An arginine on a helix marks this site on orotate phosphoribosyltransferase from an unclassified Acidobacteriota bacterium. A nanobody, the binder, meets that helix and the loops nearby. All structures and binding changes here are computed predictions, with no measurement to confirm them.

The target sequence: MQFRERLKQVLCEKSVKRGSFVLSSGKTSNYYLDARLTTLDSEGALCTGMAVLEVLKTLQPYPKAIGGLTMGADPIVAVVAALSHQQALLNQGVGGQVGPPVSGFLVRKEPKKHGTQQYIEGWQGAPGDPVVIVDDVCTTGGSTLKAIEQAQRAGYRVIAAICLVDREEGGREAIEKHCPFYPLFTARELLAAPETKATSGAA

The starting nanobody: EVQLVESGGGLVQPGGSLRLSCVGSGRGFEYYVMGWYRQAPGQEPEFLARITYSGITEYADSVKGRFTISRDLAKSTVYLQMDYLKPEDTAVYYCNAERVARGEEAWGQGTQVTVSS

The two are predicted to dock like this:
Amino acid sequence: MQFRERLKQVLCEKSVKRGSFVLSSGKTSNYYLDARLTTLDSEGALCTGMAVLEVLKTLQPYPKAIGGLTMGADPIVAVVAALSHQQALLNQGVGGQVGPPVSGFLVRKEPKKHGTQQYIEGWQGAPGDPVVIVDDVCTTGGSTLKAIEQAQRAGYRVIAAICLVDREEGGREAIEKHCPFYPLFTARELLAAPETKATSGAA
Amino acid sequence: EVQLVESGGGLVQPGGSLRLSCVGSGRGFEYYVMGWYRQAPGQEPEFLARITYSGITEYADSVKGRFTISRDLAKSTVYLQMDYLKPEDTAVYYCNAERVARGEEAWGQGTQVTVSS
């Protein structure tokens, strides 16, 4: 099954809207992108987690955990953790090696009140542990960079960053100064289909 | 066990520049976040700048645009370039290494910077 190709279809059908929009910045746009309509869809979530896991399998070293800035990253982190564990269970005793399960963490926008001024929730690792940062949509890279910063402050080795959709607004260049960056799709790629139909997604 | 040695302080005229250096060593140093603080007599320590091991920087508003933090991983050295110095910049400058989630910190001994006509 081609989870990446199905994921593209779900994104085009559910997350990309064409028309005239006034963004929160006051600027106008000929499209609107809400990746959470895909990452919180039952099929979209599965496809997202599987597509991210395929990227993780290519990394050296294999990551111990995946995390990102709340809230866009949260569904992706949770699904990857669950699916990675399920894959490990299904491959038990087969003799082939799928990487060990990947745990998840979340990065807060503001530190916890009281205590250690902690930004990271969930998985806690050791100094130098390899981790991956994920986000749903990359624009300027600010959210991803904030998550990279907090993971590095926690002592982790950020080996890569992943996003579901890169809007190609400078984020790739900003992120690549700090680690390899793997967008699953670009906004241009999602918008390339005919105006009335983005891609053929019929089941 | 992380050890830090600052250098580059001294006397400079208003409007001048200085470059501070901090050489670090010790187990796991490459994963620490490095920073600079200063303290004038009778005042609380002031955060100035920090840099992660990959180069993500943060600056205090009081020095943004005049001070630049940088890092040379091969030399295990962090720098603070200070431009357009003012008498108010007179202080002891400290290098800091931290891993916040661990509550781990190391500090250098400090280097005096004096800006005087």

Numbering runs sequentially along each chain, without an antibody scheme. The arginine is the target's Arg153, which forms a salt bridge with the binder's Glu98. Each candidate makes substitutions in the working design, initially the starting nanobody, and is compared with it.

## Leucine at 33

In CDR1, the binder's Val33 rests against the target's Arg153. What happens if we change valine 33 to leucine?

Result: The substitution is predicted to be harmful, and the nanobody has no reliable placement. The longer side chain may crowd the arginine.

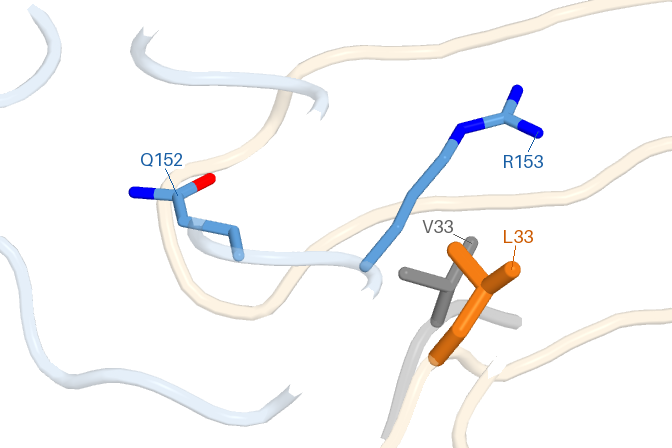
Valine 33 to leucine beside the target's Gln152 and Arg153, with the old side chain gray, the new one orange and the target blue. The close-ups each come from a single predicted structure, whose polar contacts are dashed; the discussion ignores those that don't recur across predictions.

## Leucine at 53, threonine at 54

In CDR2, Tyr53 lies against the target's Gln152 and hydrogen-bonds to the backbone of Tyr156 and Val158. The binder's Ser54 hydrogen-bonds to the target's Gln152 and His178. How do tyrosine 53 to leucine and serine 54 to threonine fare together?

Result: The pair is predicted to be harmful, leaving the binding position uncertain. Leucine has no hydrogen-bonding tip and threonine adds bulk, so either could be responsible.

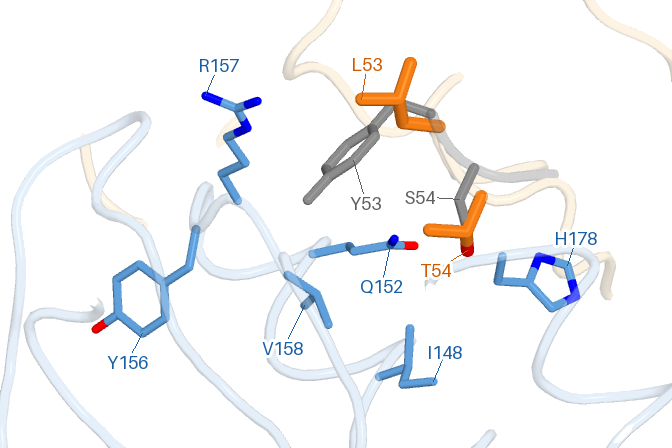
Tyrosine 53 to leucine and serine 54 to threonine, overlaid on the earlier pose near the target's Gln152, Tyr156 and His178.

## Phenylalanine at 53, threonine at 100

While Tyr53 reaches the target's loop backbone, Val100 in CDR3 bonds backbone to backbone with the target's Arg153. What about tyrosine 53 to phenylalanine with valine 100 to threonine?

Result: A harmful effect is predicted, with no dependable model of the complex. Losing tyrosine's hydroxyl is a plausible cause, but this pair cannot separate the substitutions.

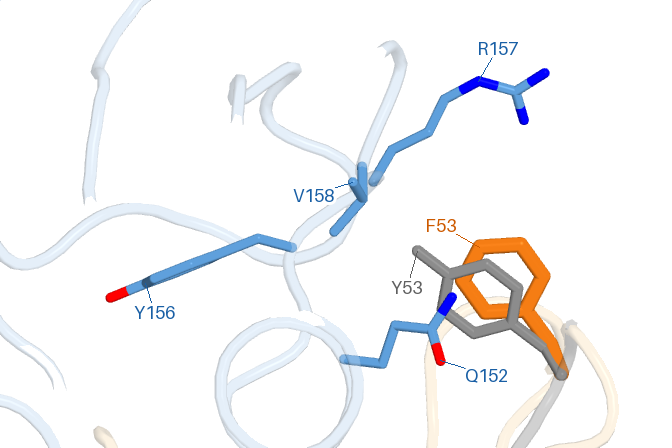
Tyrosine 53 to phenylalanine near the target's Gln152, Tyr156 and Val158.

## Alanine at 53

Tyr53 both covers the target's Gln152 and bonds to its backbone nearby. What does tyrosine 53 to alanine do?

Result: Alanine is predicted to be harmful, and the pose becomes unreliable. A methyl group is presumably too short and nonpolar for either role.

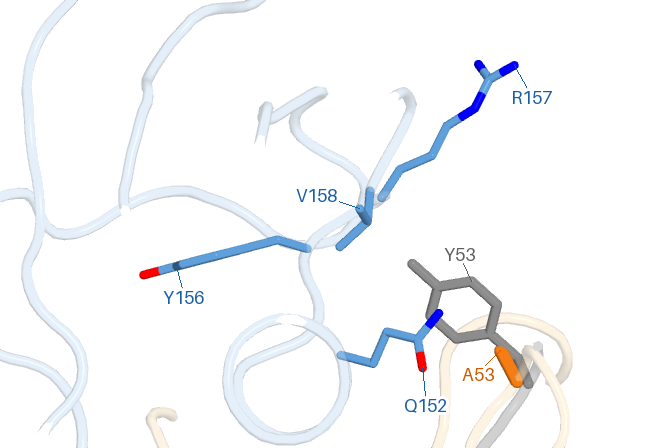
Tyrosine 53 to alanine near the target's Gln152, Tyr156 and Val158.

## Threonine at 53, glycine at 56

Along CDR2 from Tyr53 and its backbone bonds, Ile56 nestles against the target's Ile148, Glu149 and His178. Where do tyrosine 53 to threonine and isoleucine 56 to glycine take us?

Result: Together they are predicted to be harmful, and no trustworthy pose emerges. Threonine's hydroxyl may fall short of the backbone, while glycine removes a hydrophobic side chain altogether.

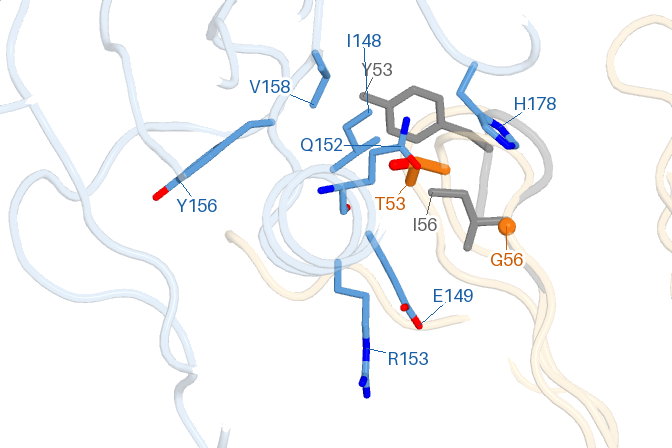
Tyrosine 53 to threonine and isoleucine 56 to glycine, overlaid on the earlier pose near the target's Ile148, Gln152 and His178.

## Glutamate at 28, isoleucine at 99

Gly28 in CDR1 makes no consistent contact, and Arg99 in CDR3 leans on the target's Pro127. What follows from glycine 28 to glutamate plus arginine 99 to isoleucine?

Result: This candidate is predicted to be helpful and becomes the working design. Glu28 grazes Pro127, while Ile99 meets both Pro127 and the target's Ala154. Isoleucine plausibly suits these nonpolar partners, though neither substitution is tested alone.

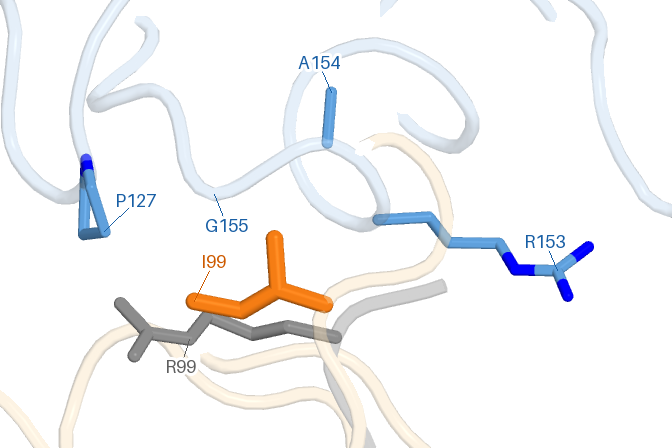
Arginine 99 to isoleucine near the target's Pro127 and Ala154.

## Phenylalanine at 53

Tyr53 still bonds to the backbone of the target's Tyr156 and Val158. What if tyrosine 53 to phenylalanine is the only substitution?

Result: It is predicted to be harmful, with the nanobody's placement in doubt. Only the hydroxyl is gone, which suggests that hydrogen bonding matters here.

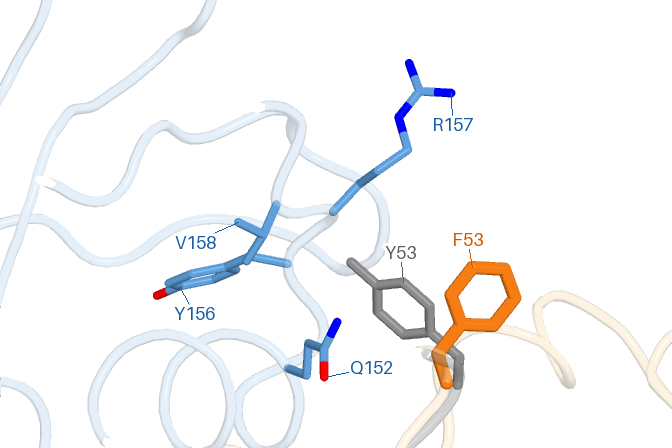
Tyrosine 53 to phenylalanine beside the target's Gln152, Tyr156 and Val158.

## Threonine at 33

The binder's Val33 still touches the target's Arg153. How does valine 33 to threonine compare?

Result: The substitution is predicted to be very helpful and joins the working design. Thr33 keeps the contact, and the binder's Val100 now also presses against Arg153. A valine-sized polar group may suit a charged neighbour, but the contacts alone do not explain so large a gain.

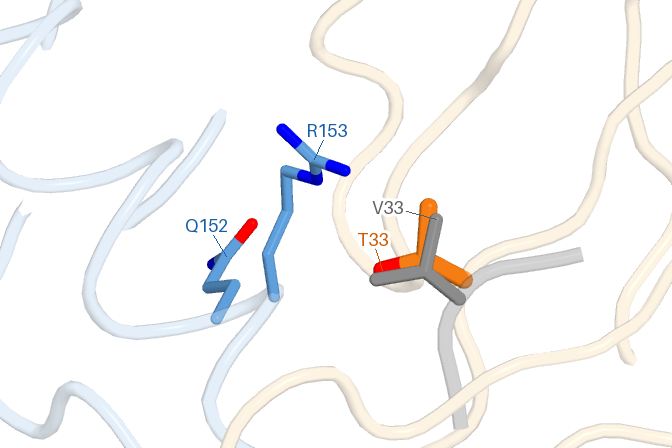
Valine 33 to threonine beside the target's Gln152 and Arg153.

## Threonine at 50, valine at 56

In CDR2, Arg50 lies against the target's Arg153 despite their like charges, and Ile56 meets the target's Ile148, Glu149 and His178. What do you expect of arginine 50 to threonine with isoleucine 56 to valine?

Result: The combination is predicted to be very harmful and cannot be placed reliably. Both side chains shrink, so lost packing may outweigh any relief from repulsion.

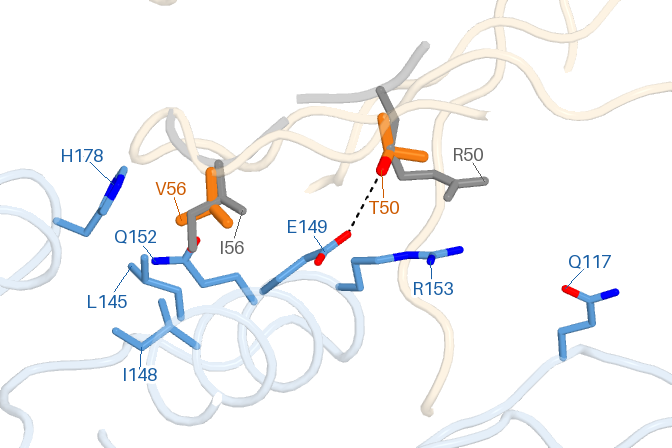
Arginine 50 to threonine and isoleucine 56 to valine near the target's Ile148, Glu149, Arg153 and His178.

## Lysine at 52, glycine at 53

The binder's Thr52 touches the target's Glu149 and hydrogen-bonds to Gln152, beside the backbone-bonding Tyr53. How do threonine 52 to lysine and tyrosine 53 to glycine fare?

Result: A very harmful effect is predicted, and the pose is uncertain. Lysine may be too long for this spot, and glycine has no side chain to reach the loop.

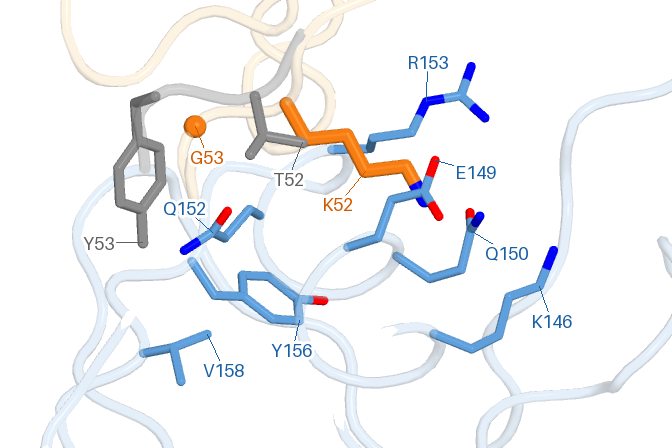
Threonine 52 to lysine and tyrosine 53 to glycine, overlaid on the earlier pose near the target's Glu149, Gln152 and Tyr156.

## Glutamine at 53

Tyr53 spans the target's Gln152 to reach the backbone of Tyr156 and Val158. What comes of tyrosine 53 to glutamine?

Result: Glutamine is predicted to be harmless, with essentially no change, so the working design keeps tyrosine. Gln53 still lies against Gln152 and bonds to the backbone of Gln152 and Tyr156, while the binder's Tyr31 gains contact with the target's Pro127. Reach and a polar tip appear to matter more than a ring.

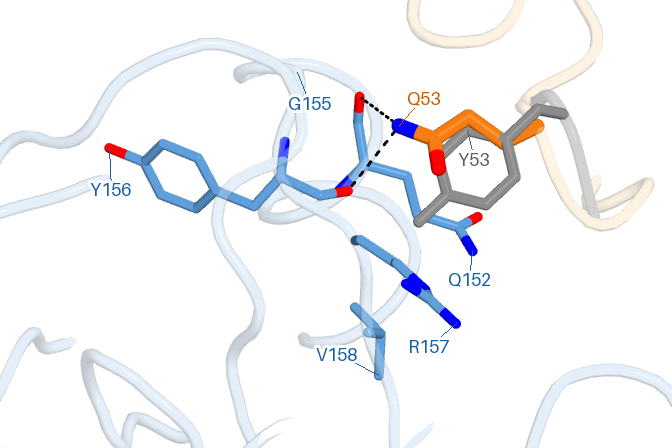
Tyrosine 53 to glutamine near the target's Gln152, Tyr156 and Val158.

## Glutamine at 53, threonine at 100

Tyr53 holds its backbone bonds, and Val100 now touches the target's Gln117 and Arg153, bonding to the latter's backbone. What about tyrosine 53 to glutamine together with valine 100 to threonine?

Result: The pair is predicted to be helpful, and both enter the working design. Gln53 and Tyr31 behave as in the previous candidate. Thr100 keeps valine's hold on Arg153 and adds side-chain hydrogen bonds to the backbone of the target's Arg153 and Ala154. Since glutamine alone is neutral, threonine's hydroxyl probably supplies the gain.

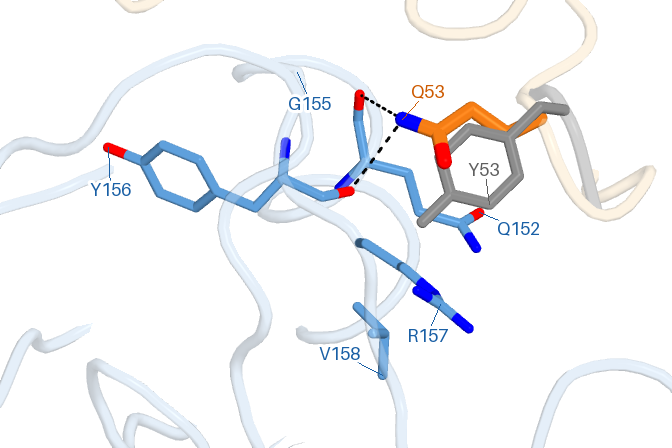
Tyrosine 53 to glutamine beside the target's Gln152, Gly155 and Tyr156.

## Tyrosine at 55, glycine at 102

Gly55 in CDR2 just brushes the target's His178, and Arg102 in CDR3 rests on its Pro127. What happens with glycine 55 to tyrosine and arginine 102 to glycine?

Result: These are predicted to be very harmful, with no credible placement. Tyrosine may strain the CDR2 turn, or glycine may loosen the hold on Pro127.

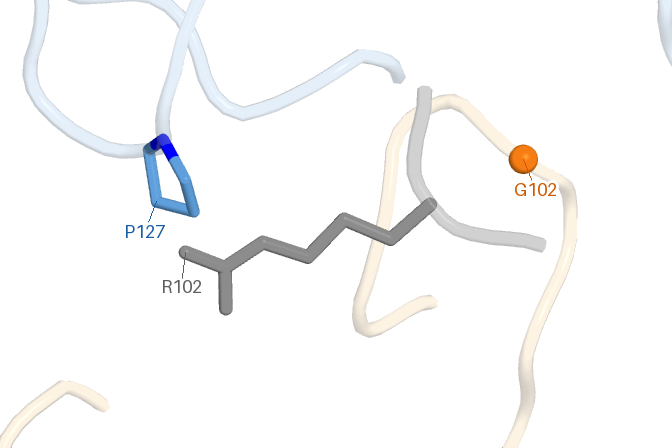
Arginine 102 to glycine, overlaid on the earlier pose beside the target's Pro127.

## Glutamate at 54, tyrosine at 56

Ser54 bonds to the target's Gln152 and His178, and Ile56 sits against its Ile148, Glu149 and His178. How about serine 54 to glutamate with isoleucine 56 to tyrosine?

Result: For this pair the prediction is very harmful, and the pose is unreliable. The larger side chains may overfill the space around His178.

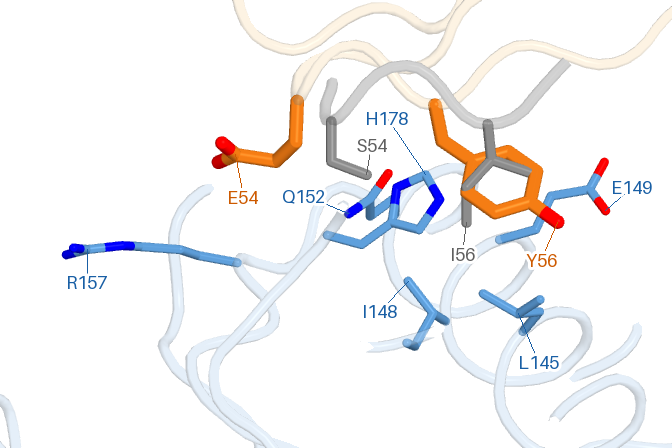
Serine 54 to glutamate and isoleucine 56 to tyrosine near the target's Ile148, Gln152 and His178.

## Tyrosine at 56, lysine at 98

Ile56 contacts the target's Ile148, Glu149 and His178, while Glu98 in CDR3 pairs with its Arg153. What do isoleucine 56 to tyrosine and glutamate 98 to lysine bring?

Result: This candidate is predicted to be very harmful. Tyr56 trades the target's Ile148 for Leu145, and Lys98 only skims its Gln117 and Arg153. The binder's Thr52 loses Glu149, and Gln53 loses its bond to the Gln152 backbone. Replacing a salt bridge with like charges is a likely cause, though tyrosine may contribute.

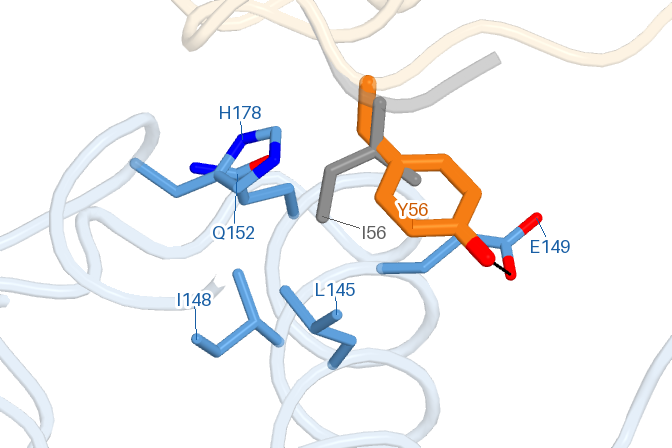
Isoleucine 56 to tyrosine near the target's Leu145, Ile148, Glu149 and His178.

## Serine at 52, aspartate at 98

Thr52 touches the target's Glu149 and bonds to Gln152, and Glu98 bridges to its Arg153. What is the effect of threonine 52 to serine with glutamate 98 to aspartate?

Result: The shorter pair is predicted to be harmful. The hydrogen bond and salt bridge survive, and Gln53 gains a bond to the backbone of the target's Gly155, but Ser52 no longer touches Glu149. The missing methyl or aspartate's shorter reach may loosen the fit.

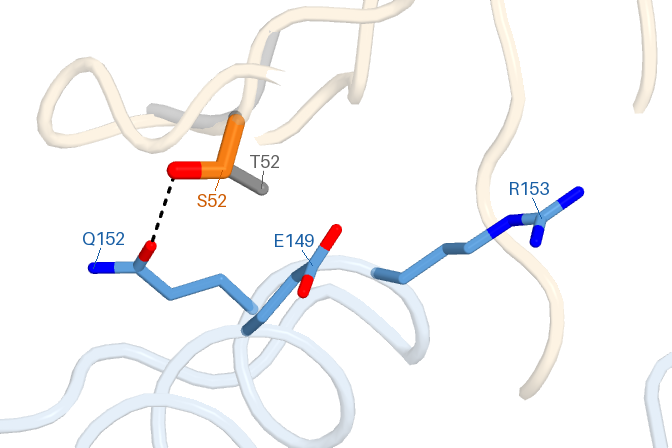
Threonine 52 to serine near the target's Glu149, Gln152 and Arg153.

## What this target wants

The best design overall carries Glu28, Thr33, Gln53, Ile99 and Thr100. It has a confidently modelled interface and is predicted to bind far better than the start.

Its sequence: EVQLVESGGGLVQPGGSLRLSCVGSGREFEYYTMGWYRQAPGQEPEFLARITQSGITEYADSVKGRFTISRDLAKSTVYLQMDYLKPEDTAVYYCNAEITARGEEAWGQGTQVTVSS

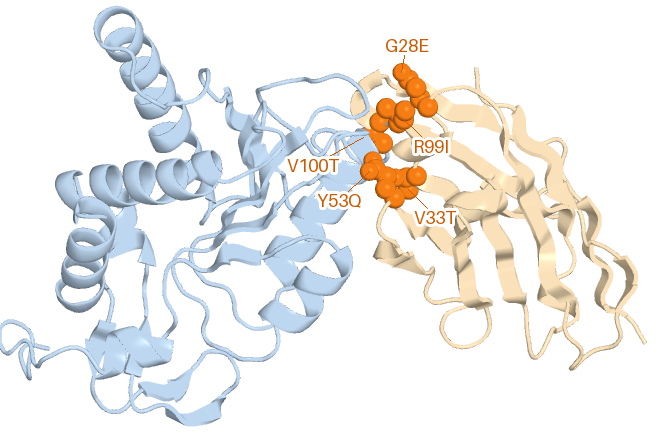
The final complex, with the target pale blue, the binder pale orange and the substituted side chains as orange spheres.

Around the target's Arg153, the predictions favor compact, polar threonines at binder positions 33 and 100, with Glu98 supplying the opposite charge. At 53 they favor a long side chain that can hydrogen-bond to the target's backbone, either tyrosine or glutamine.

Evidence from paired substitutions is less certain. It supports small hydroxyl-bearing Thr52 and Ser54 at the target's Gln152, hydrophobic Ile56 against its Ile148 and His178, and Ile99 at its Pro127, alongside Glu28. It also argues for retaining the binder's Arg50, Gly55 and Arg102.

The predictions discourage extra bulk at 33 and short or nonpolar side chains at 53. More tentatively, they warn against large residues at 54 to 56 and a positive charge at 98.